Student: The target is a 2Fe-2S ferredoxin from Bacteroidota.

Target sequence: MINLIIEDREGHRAPVEIPEGINLSLMEVLKASEYEILATCGGMALCATCHVQVVEGPEQYFTPTDNELDMLDTLPNAGPDSRLACQIHLSQEMDGMVFRLL

Starting minibinder sequence: SKAEVARMKRRYRDAFVELRRNRPTLSNAEYLARMRAIIERAIGDGSEEAREVLAEVNRVLPNSPPAEIMAIRKRFFRFMVELFLRFRRALR

Predicted structure:
Amino acid sequence: MINLIIEDREGHRAPVEIPEGINLSLMEVLKASEYEILATCGGMALCATCHVQVVEGPEQYFTPTDNELDMLDTLPNAGPDSRLACQIHLSQEMDGMVFRLL
Amino acid sequence: SKAEVARMKRRYRDAFVELRRNRPTLSNAEYLARMRAIIERAIGDGSEEAREVLAEVNRVLPNSPPAEIMAIRKRFFRFMVELFLRFRRALR
């Protein structure tokens, strides 16, 4: 089991358990867990639903790709801990990570 | 001390977010100058990469093509991520 902690927009944290070996992105996990994702960004609704912050986890999950930076650069509230959930693919190394929704 | 490192990490994070939030109200010249100020502070705080980034930013002019302005903003964003991770490692 991969155990994540998701902090919602109101600051409430809840665990999310995902079976090992599932080939899903973090975005797909969040949607399956019925988190509310607000579509507000510089004209890209998917970007608004994808923008999360990494609170705790391995360093590799803080580093966006160059293509991801193209999208993050359009988000006025993006910071150095920002990622797009659609670009984060689940793996066992993610066990214990904490993500914050925006 | 770890407390000092934590304060620096917060200051850099806050400076970056504020710069991005204010971007619509800044000319290219003002934005480039603020990027340089943050990078120069990072040089003073011991970031070896910051010297290279400063040189890259200094090659971009306020009237550079929009693609070059966008590219330097992404380079700066990547630098800020790397700096943030450096502070994070120092706190462990």

Tutor: Every structure and outcome here is a computed prediction, with no measurement behind it.

Student: In binder helix 4, V81 rests against target P64 and P80, and F84 against target F62, P80 and D81. Is V81->R with F84->L expected to increase affinity?

Tutor: No; a large decrease is expected, and the starting design remains the current lead. This candidate cannot be placed reliably on the target, so its contacts are unknown. A long, charged arginine may fit poorly by the prolines, but the two replacements cannot be judged separately.

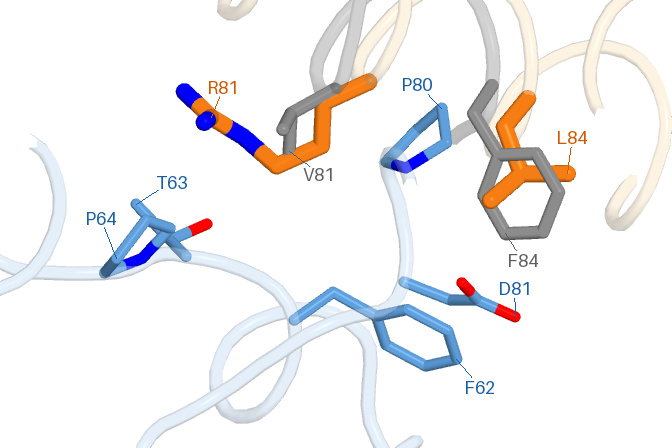
Binder V81->R and F84->L, with old side chains gray and new ones orange, beside target F62, T63, P64, P80 and D81 in blue. In every panel, a dashed line is a polar contact in that particular model; some don't hold up in repeat predictions, and the text doesn't count them.

Student: Is F84->D alone, removing that ring from beside target F62, P80 and D81, likely to harm binding?

Tutor: No, it is likely beneficial, and this candidate becomes the current lead. D84 touches only target P80, while binder R88 loses its salt bridge to target E56 and its hydrogen bond to the G57 backbone. The ring appears dispensable, though these contacts do not explain the gain.

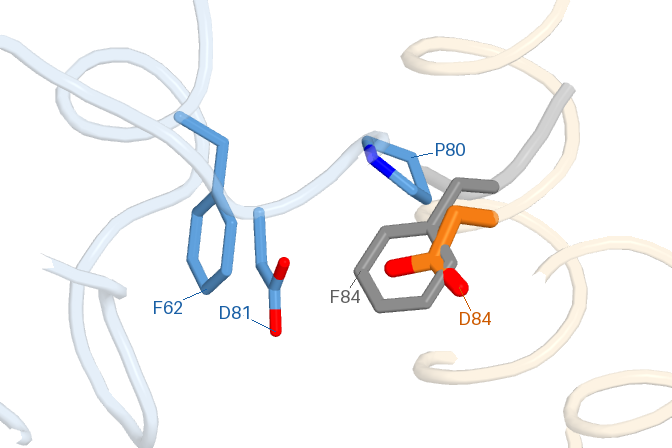
Binder F84->D beside target F62, P80 and D81.

Student: R20 in binder helix 1 hydrogen-bonds to the target backbone at L72, D73, L75 and A78 and pairs with D73's charge. K74 in helix 4 touches target L69 and forms a salt bridge with D70. Does R20->F with K74->V improve, impair or maintain binding?

Tutor: It likely impairs it greatly. F20 lies against target D73, P76 and A78, and V74 against D66, L69 and D70. Neither side chain offers hydrogen bonds or positive charge, which probably suits this acidic stretch poorly.

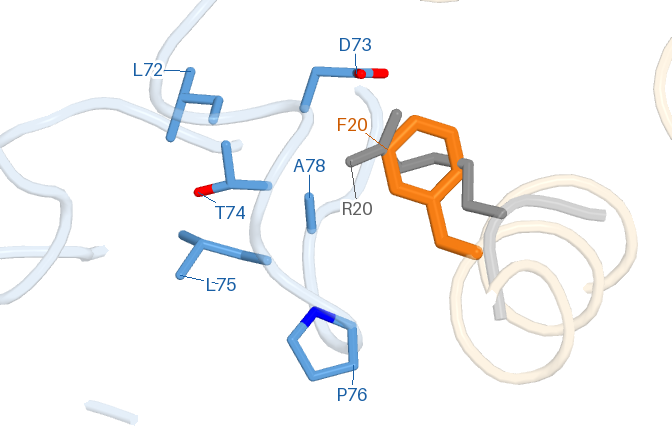
Binder R20->F beside target L72, D73, T74, L75, P76 and A78.

Student: R88 in binder helix 4 now hydrogen-bonds to the backbone of target V55 and leans on F62. Does R88->G compromise recognition?

Tutor: Yes, predicted recognition is compromised, so R88 stays. Glycine makes no lasting contact with the target. Losing both interactions is the likely cause, and glycine's flexibility may also weaken the helix.

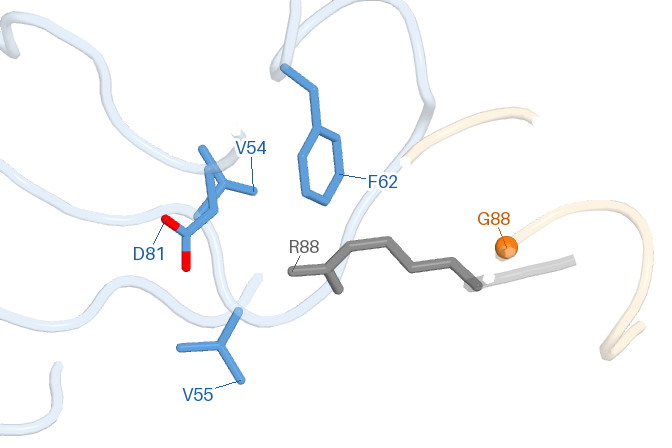
Binder R88->G beside target V54, V55, F62 and D81.

Student: In binder helix 1, R13 touches target P80 and forms a salt bridge with D81, while R23 holds target D73 by its charge and backbone. Does the candidate with R13->E and R23->M bind more tightly than the current lead?

Tutor: No, predicted binding is essentially unchanged, and neither replacement is kept. E13 has no stable target contact, and M23 only grazes D73. Those salt bridges seem to add little, perhaps partly because binder R20 also engages target D73.

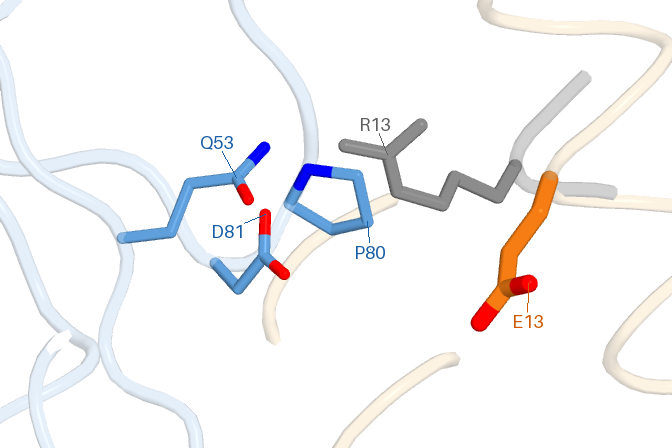
Binder R13->E beside target Q53, P80 and D81.

Student: R89, late in binder helix 4, lies against target E59 in a salt bridge. Does R89->Q tend to improve or spoil binding?

Tutor: It tends to spoil predicted binding. Q89 still touches target E59 and hydrogen-bonds to it, but is neutral. That suggests the positive charge itself matters here, beyond simply having a polar partner for the glutamate.

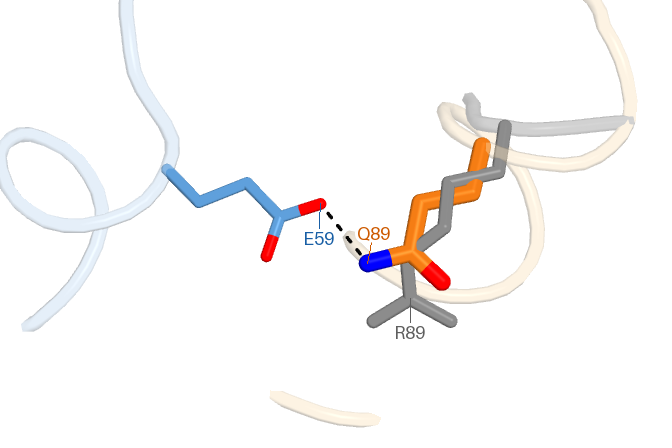
Binder R89->Q beside target E59.

Student: R21 in binder helix 1 touches target P76, and F77 in helix 4 sits among target L69, L72, A78 and G79. Is R21->V with F77->M expected to increase affinity?

Tutor: No; a large decrease is expected. V21 still touches target P76 and adds a hydrogen bond between their backbones. M77 reaches the two leucines but loses target A78 and G79. A flexible methionine may cover this patch less well than a broad ring, although the replacement at 21 could contribute.

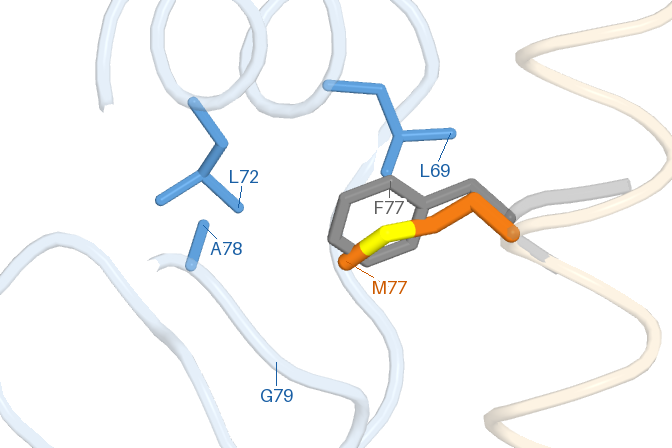
Binder F77->M beside target L69, L72, A78 and G79.

Student: Binder K74 meets target L69 and D70, and L85, further along helix 4, lies against target E59 and F62. Is K74->M with L85->Q likely to be harmful?

Tutor: Yes, likely very harmful. M74 touches target L69, D70 and D73 without a salt bridge, and Q85 trades its packing for a hydrogen bond to target T63. Binder F77 also slips off target A78 and G79. Lost charge pairing and lost nonpolar contact could both matter.

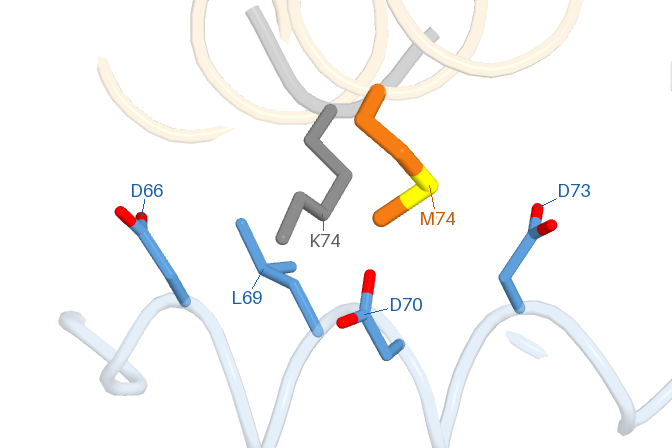
Binder K74->M beside target D66, L69, D70 and D73.

Student: In the current lead, R13 contacts target P80 and D81, and V81 contacts target F62 and P80. What is your estimate for R13->E with V81->R: improved, impaired or maintained binding?

Tutor: Likely impaired. E13 only brushes target P80, while R81 meets F62 and P64 and leaves P80. Binder R88 gains a salt bridge to target D81. Since R13->E is tolerated in another pairing, suspicion falls on putting a bulky charge into valine's nonpolar site.

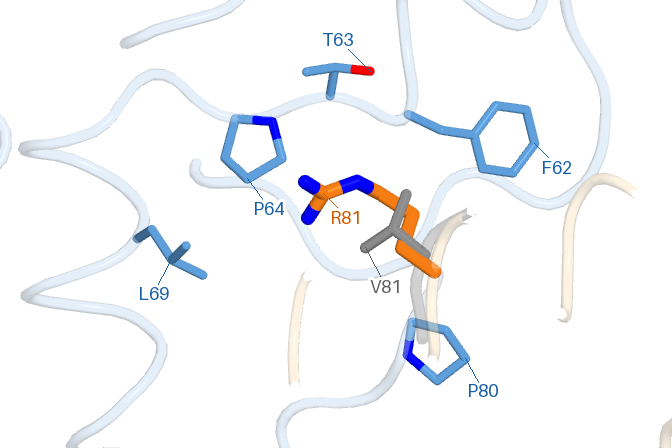
Binder V81->R beside target F62, T63, P64, L69 and P80.

Student: Binder R23 pairs with target D73, and binder L85 covers target E59 and F62. Does R23->E with L85->V compromise recognition?

Tutor: Yes, it is predicted to be severely compromised. E23 makes no lasting target contact, while V85 keeps both neighbors. The contacts alone do not explain so large a loss. Glutamate may be repelled by target D73, and valine, shorter and less suited to helices than leucine, may fit less snugly.

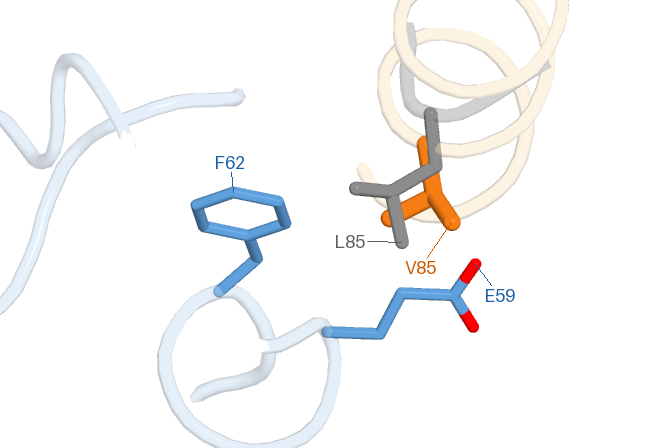
Binder L85->V beside target E59 and F62.

Student: Binder R23 and K74 form salt bridges with target D73 and D70, respectively. Does the candidate with R23->A and K74->H bind more tightly?

Tutor: No, modelled binding is about the same, so the current lead stands. A23 loses contact, but H74 rests against target L69 and D70, hydrogen-bonding to D70 and the L69 backbone. Those bonds may substitute for lysine's salt bridge in a way valine and methionine cannot.

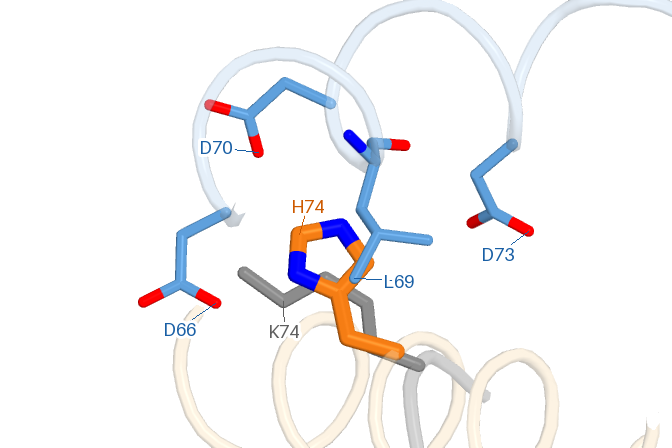
Binder K74->H beside target D66, L69, D70 and D73.

Student: Does R23->N alone, changing that same partner of target D73, tend to improve or spoil binding?

Tutor: It seems to do neither in the predictions, and is not kept. N23 scarcely reaches target D73. Together with the methionine and alanine candidates, this suggests the arginine is optional, though a negative charge there remains suspect.

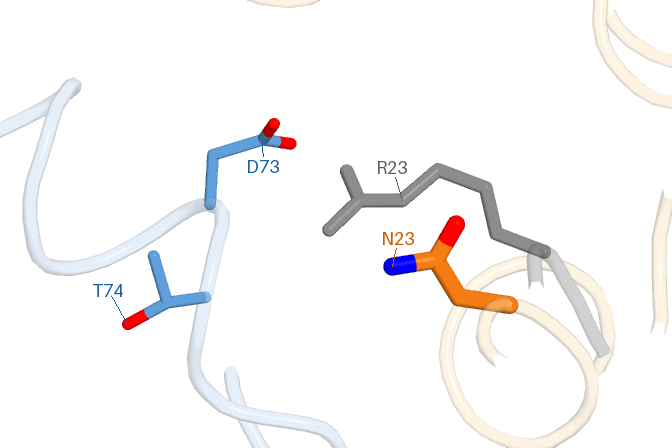
Binder R23->N beside target D73 and T74.

Student: Binder R13 touches target P80 and pairs with D81, whereas E48 in binder helix 3 has no regular target contact. Is R13->Y with E48->A expected to increase affinity?

Tutor: Yes, an increase is expected, and both replacements join F84->D in the current lead. Y13 lies against target P80 and D81 and hydrogen-bonds to Q53 and D81. A ring with a polar tip plausibly suits that mixed surface. A48 makes no contact, but removing a negative charge could also help against an acidic target, so the credit cannot be assigned.

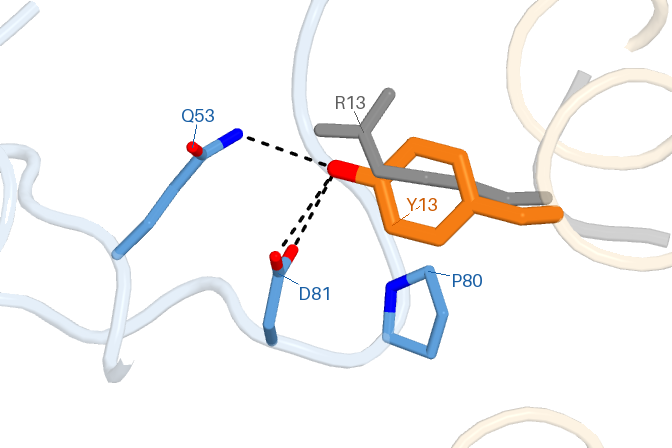
Binder R13->Y beside target Q53, P80 and D81.

Student: In binder helix 1, V17 skims target P76, A78 and G79, while R20 bonds to target D73 and the surrounding backbone. Is V17->T with R20->K likely to be harmful?

Tutor: No, likely neutral, and the current lead is unchanged. T17 touches the same residues just as lightly. K20 keeps the salt bridge to target D73 and the backbone bonds to L72, D73 and L75, losing the one to A78. Lysine apparently supplies the charge and hydrogen bonding that phenylalanine lacks.

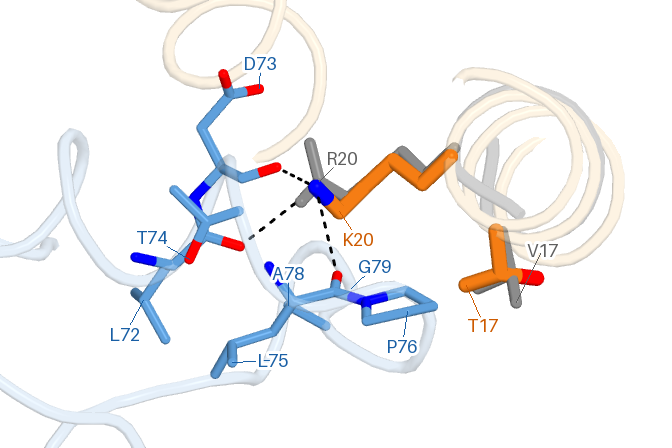
Binder R20->K and V17->T beside target L72, D73, L75, P76, A78 and G79.

Student: Binder Y13 engages target Q53, P80 and D81, and binder D84 touches P80. Would you estimate that Y13->Q with D84->R improves, impairs or maintains binding?

Tutor: It likely impairs it sharply. Q13 keeps only target P80, and R84 touches P80 and D81 without a salt bridge. Binder R88 regains target E56 and G57, while binder R23 releases target D73. Losing tyrosine's hydrogen bonds may contribute, as may returning a large side chain to 84.

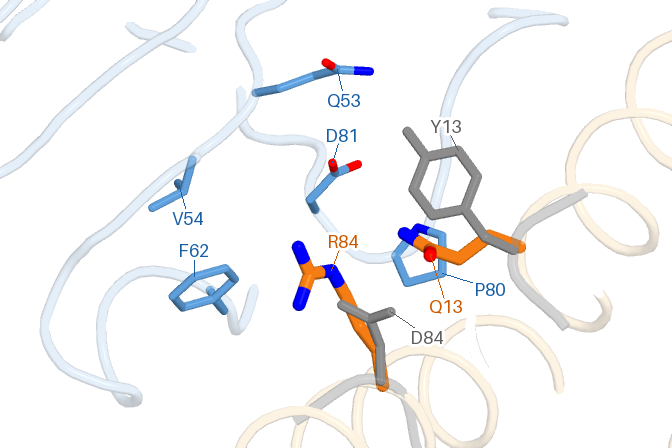
Binder Y13->Q and D84->R beside target Q53, V54, F62, P80 and D81.

Student: Binder Y13 hydrogen-bonds to target Q53 and D81, and binder F77 covers target L69, L72, A78 and G79. Does Y13->E with F77->Y compromise recognition?

Tutor: Yes, recognition is predicted to suffer. E13 touches only target P80. Y77 keeps phenylalanine's contacts and adds a hydrogen bond to the target G79 backbone. The loss may therefore come from position 13, but the effect of tyrosine alone at 77 is unresolved.

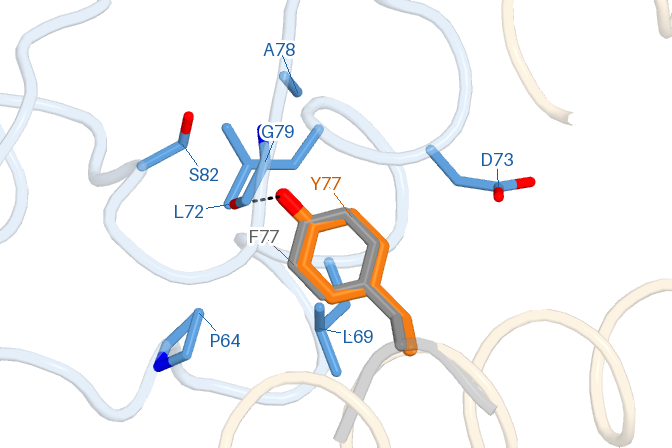
Binder F77->Y beside target L69, L72, A78 and G79.

Student: With binder Y13 against target Q53, P80 and D81, and binder L85 against target E59 and F62, does Y13->H with L85->N give tighter binding?

Tutor: No; predicted binding is much weaker. H13 retains only target P80. N85 touches target E59 and hydrogen-bonds to T63, but leaves F62, as does binder V81. Binder R88 also loses its bond to target V55. As with glutamine, a polar residue at 85 may be a poor exchange for leucine, though both replacements remove contacts.

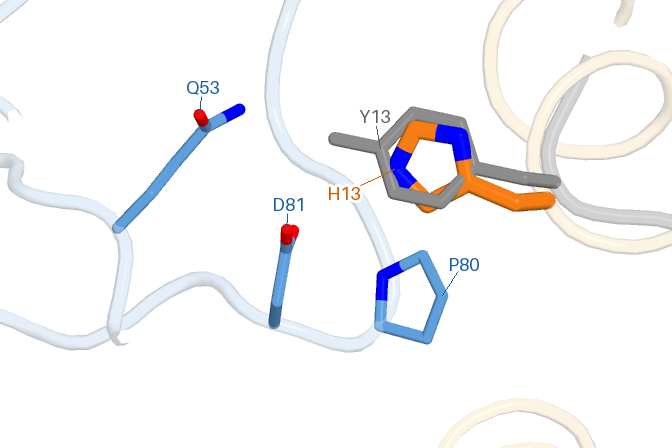
Binder Y13->H beside target Q53, P80 and D81.

Student: Which candidate is best overall?

Tutor: The one carrying R13->Y, E48->A and F84->D. It is predicted to be far better than the starting design, with a confidently modelled interface.

Final sequence: SKAEVARMKRRYYDAFVELRRNRPTLSNAEYLARMRAIIERAIGDGSAEAREVLAEVNRVLPNSPPAEIMAIRKRFFRFMVELDLRFRRALR

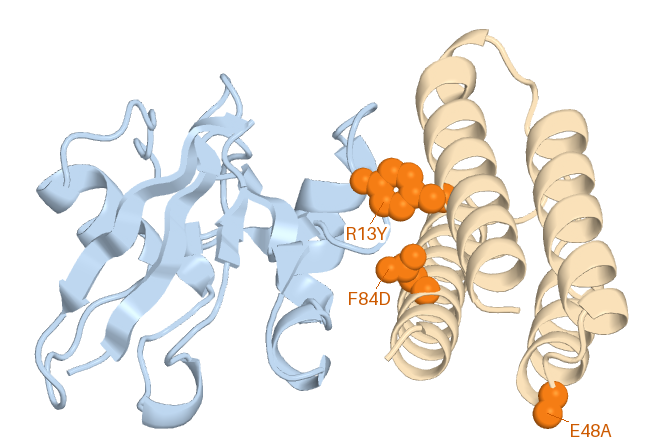
The final complex, with the target pale blue, the binder pale orange and side chains that differ from the start as orange spheres.

Student: What does this target want from a binder?

Tutor: The predictions favor a nonpolar face on binder helix 4, with F77 over target L69, L72, A78 and G79, a compact V81 by target F62 and P80, and L85 against F62. Around it they favor positive or hydrogen-bonding binder side chains: arginine or lysine at 20 for target D73 and the nearby backbone, lysine or histidine at 74 for target D70, R88 for target V55 and F62, and R89 for target E59. Binder F16, R73, R78 and R92 also make contacts, but their importance is untested.

They also favor aspartate over phenylalanine at binder position 84, and tyrosine at 13 together with alanine at 48, while 23 accepts neutral residues. They disfavor glycine at 88 and glutamine at 89. With less certainty, because the evidence comes from paired replacements, they argue against nonpolar residues at 20 and 74, methionine at 77, arginine at 81 or 84, glutamate at 23, and shorter or polar residues at 85.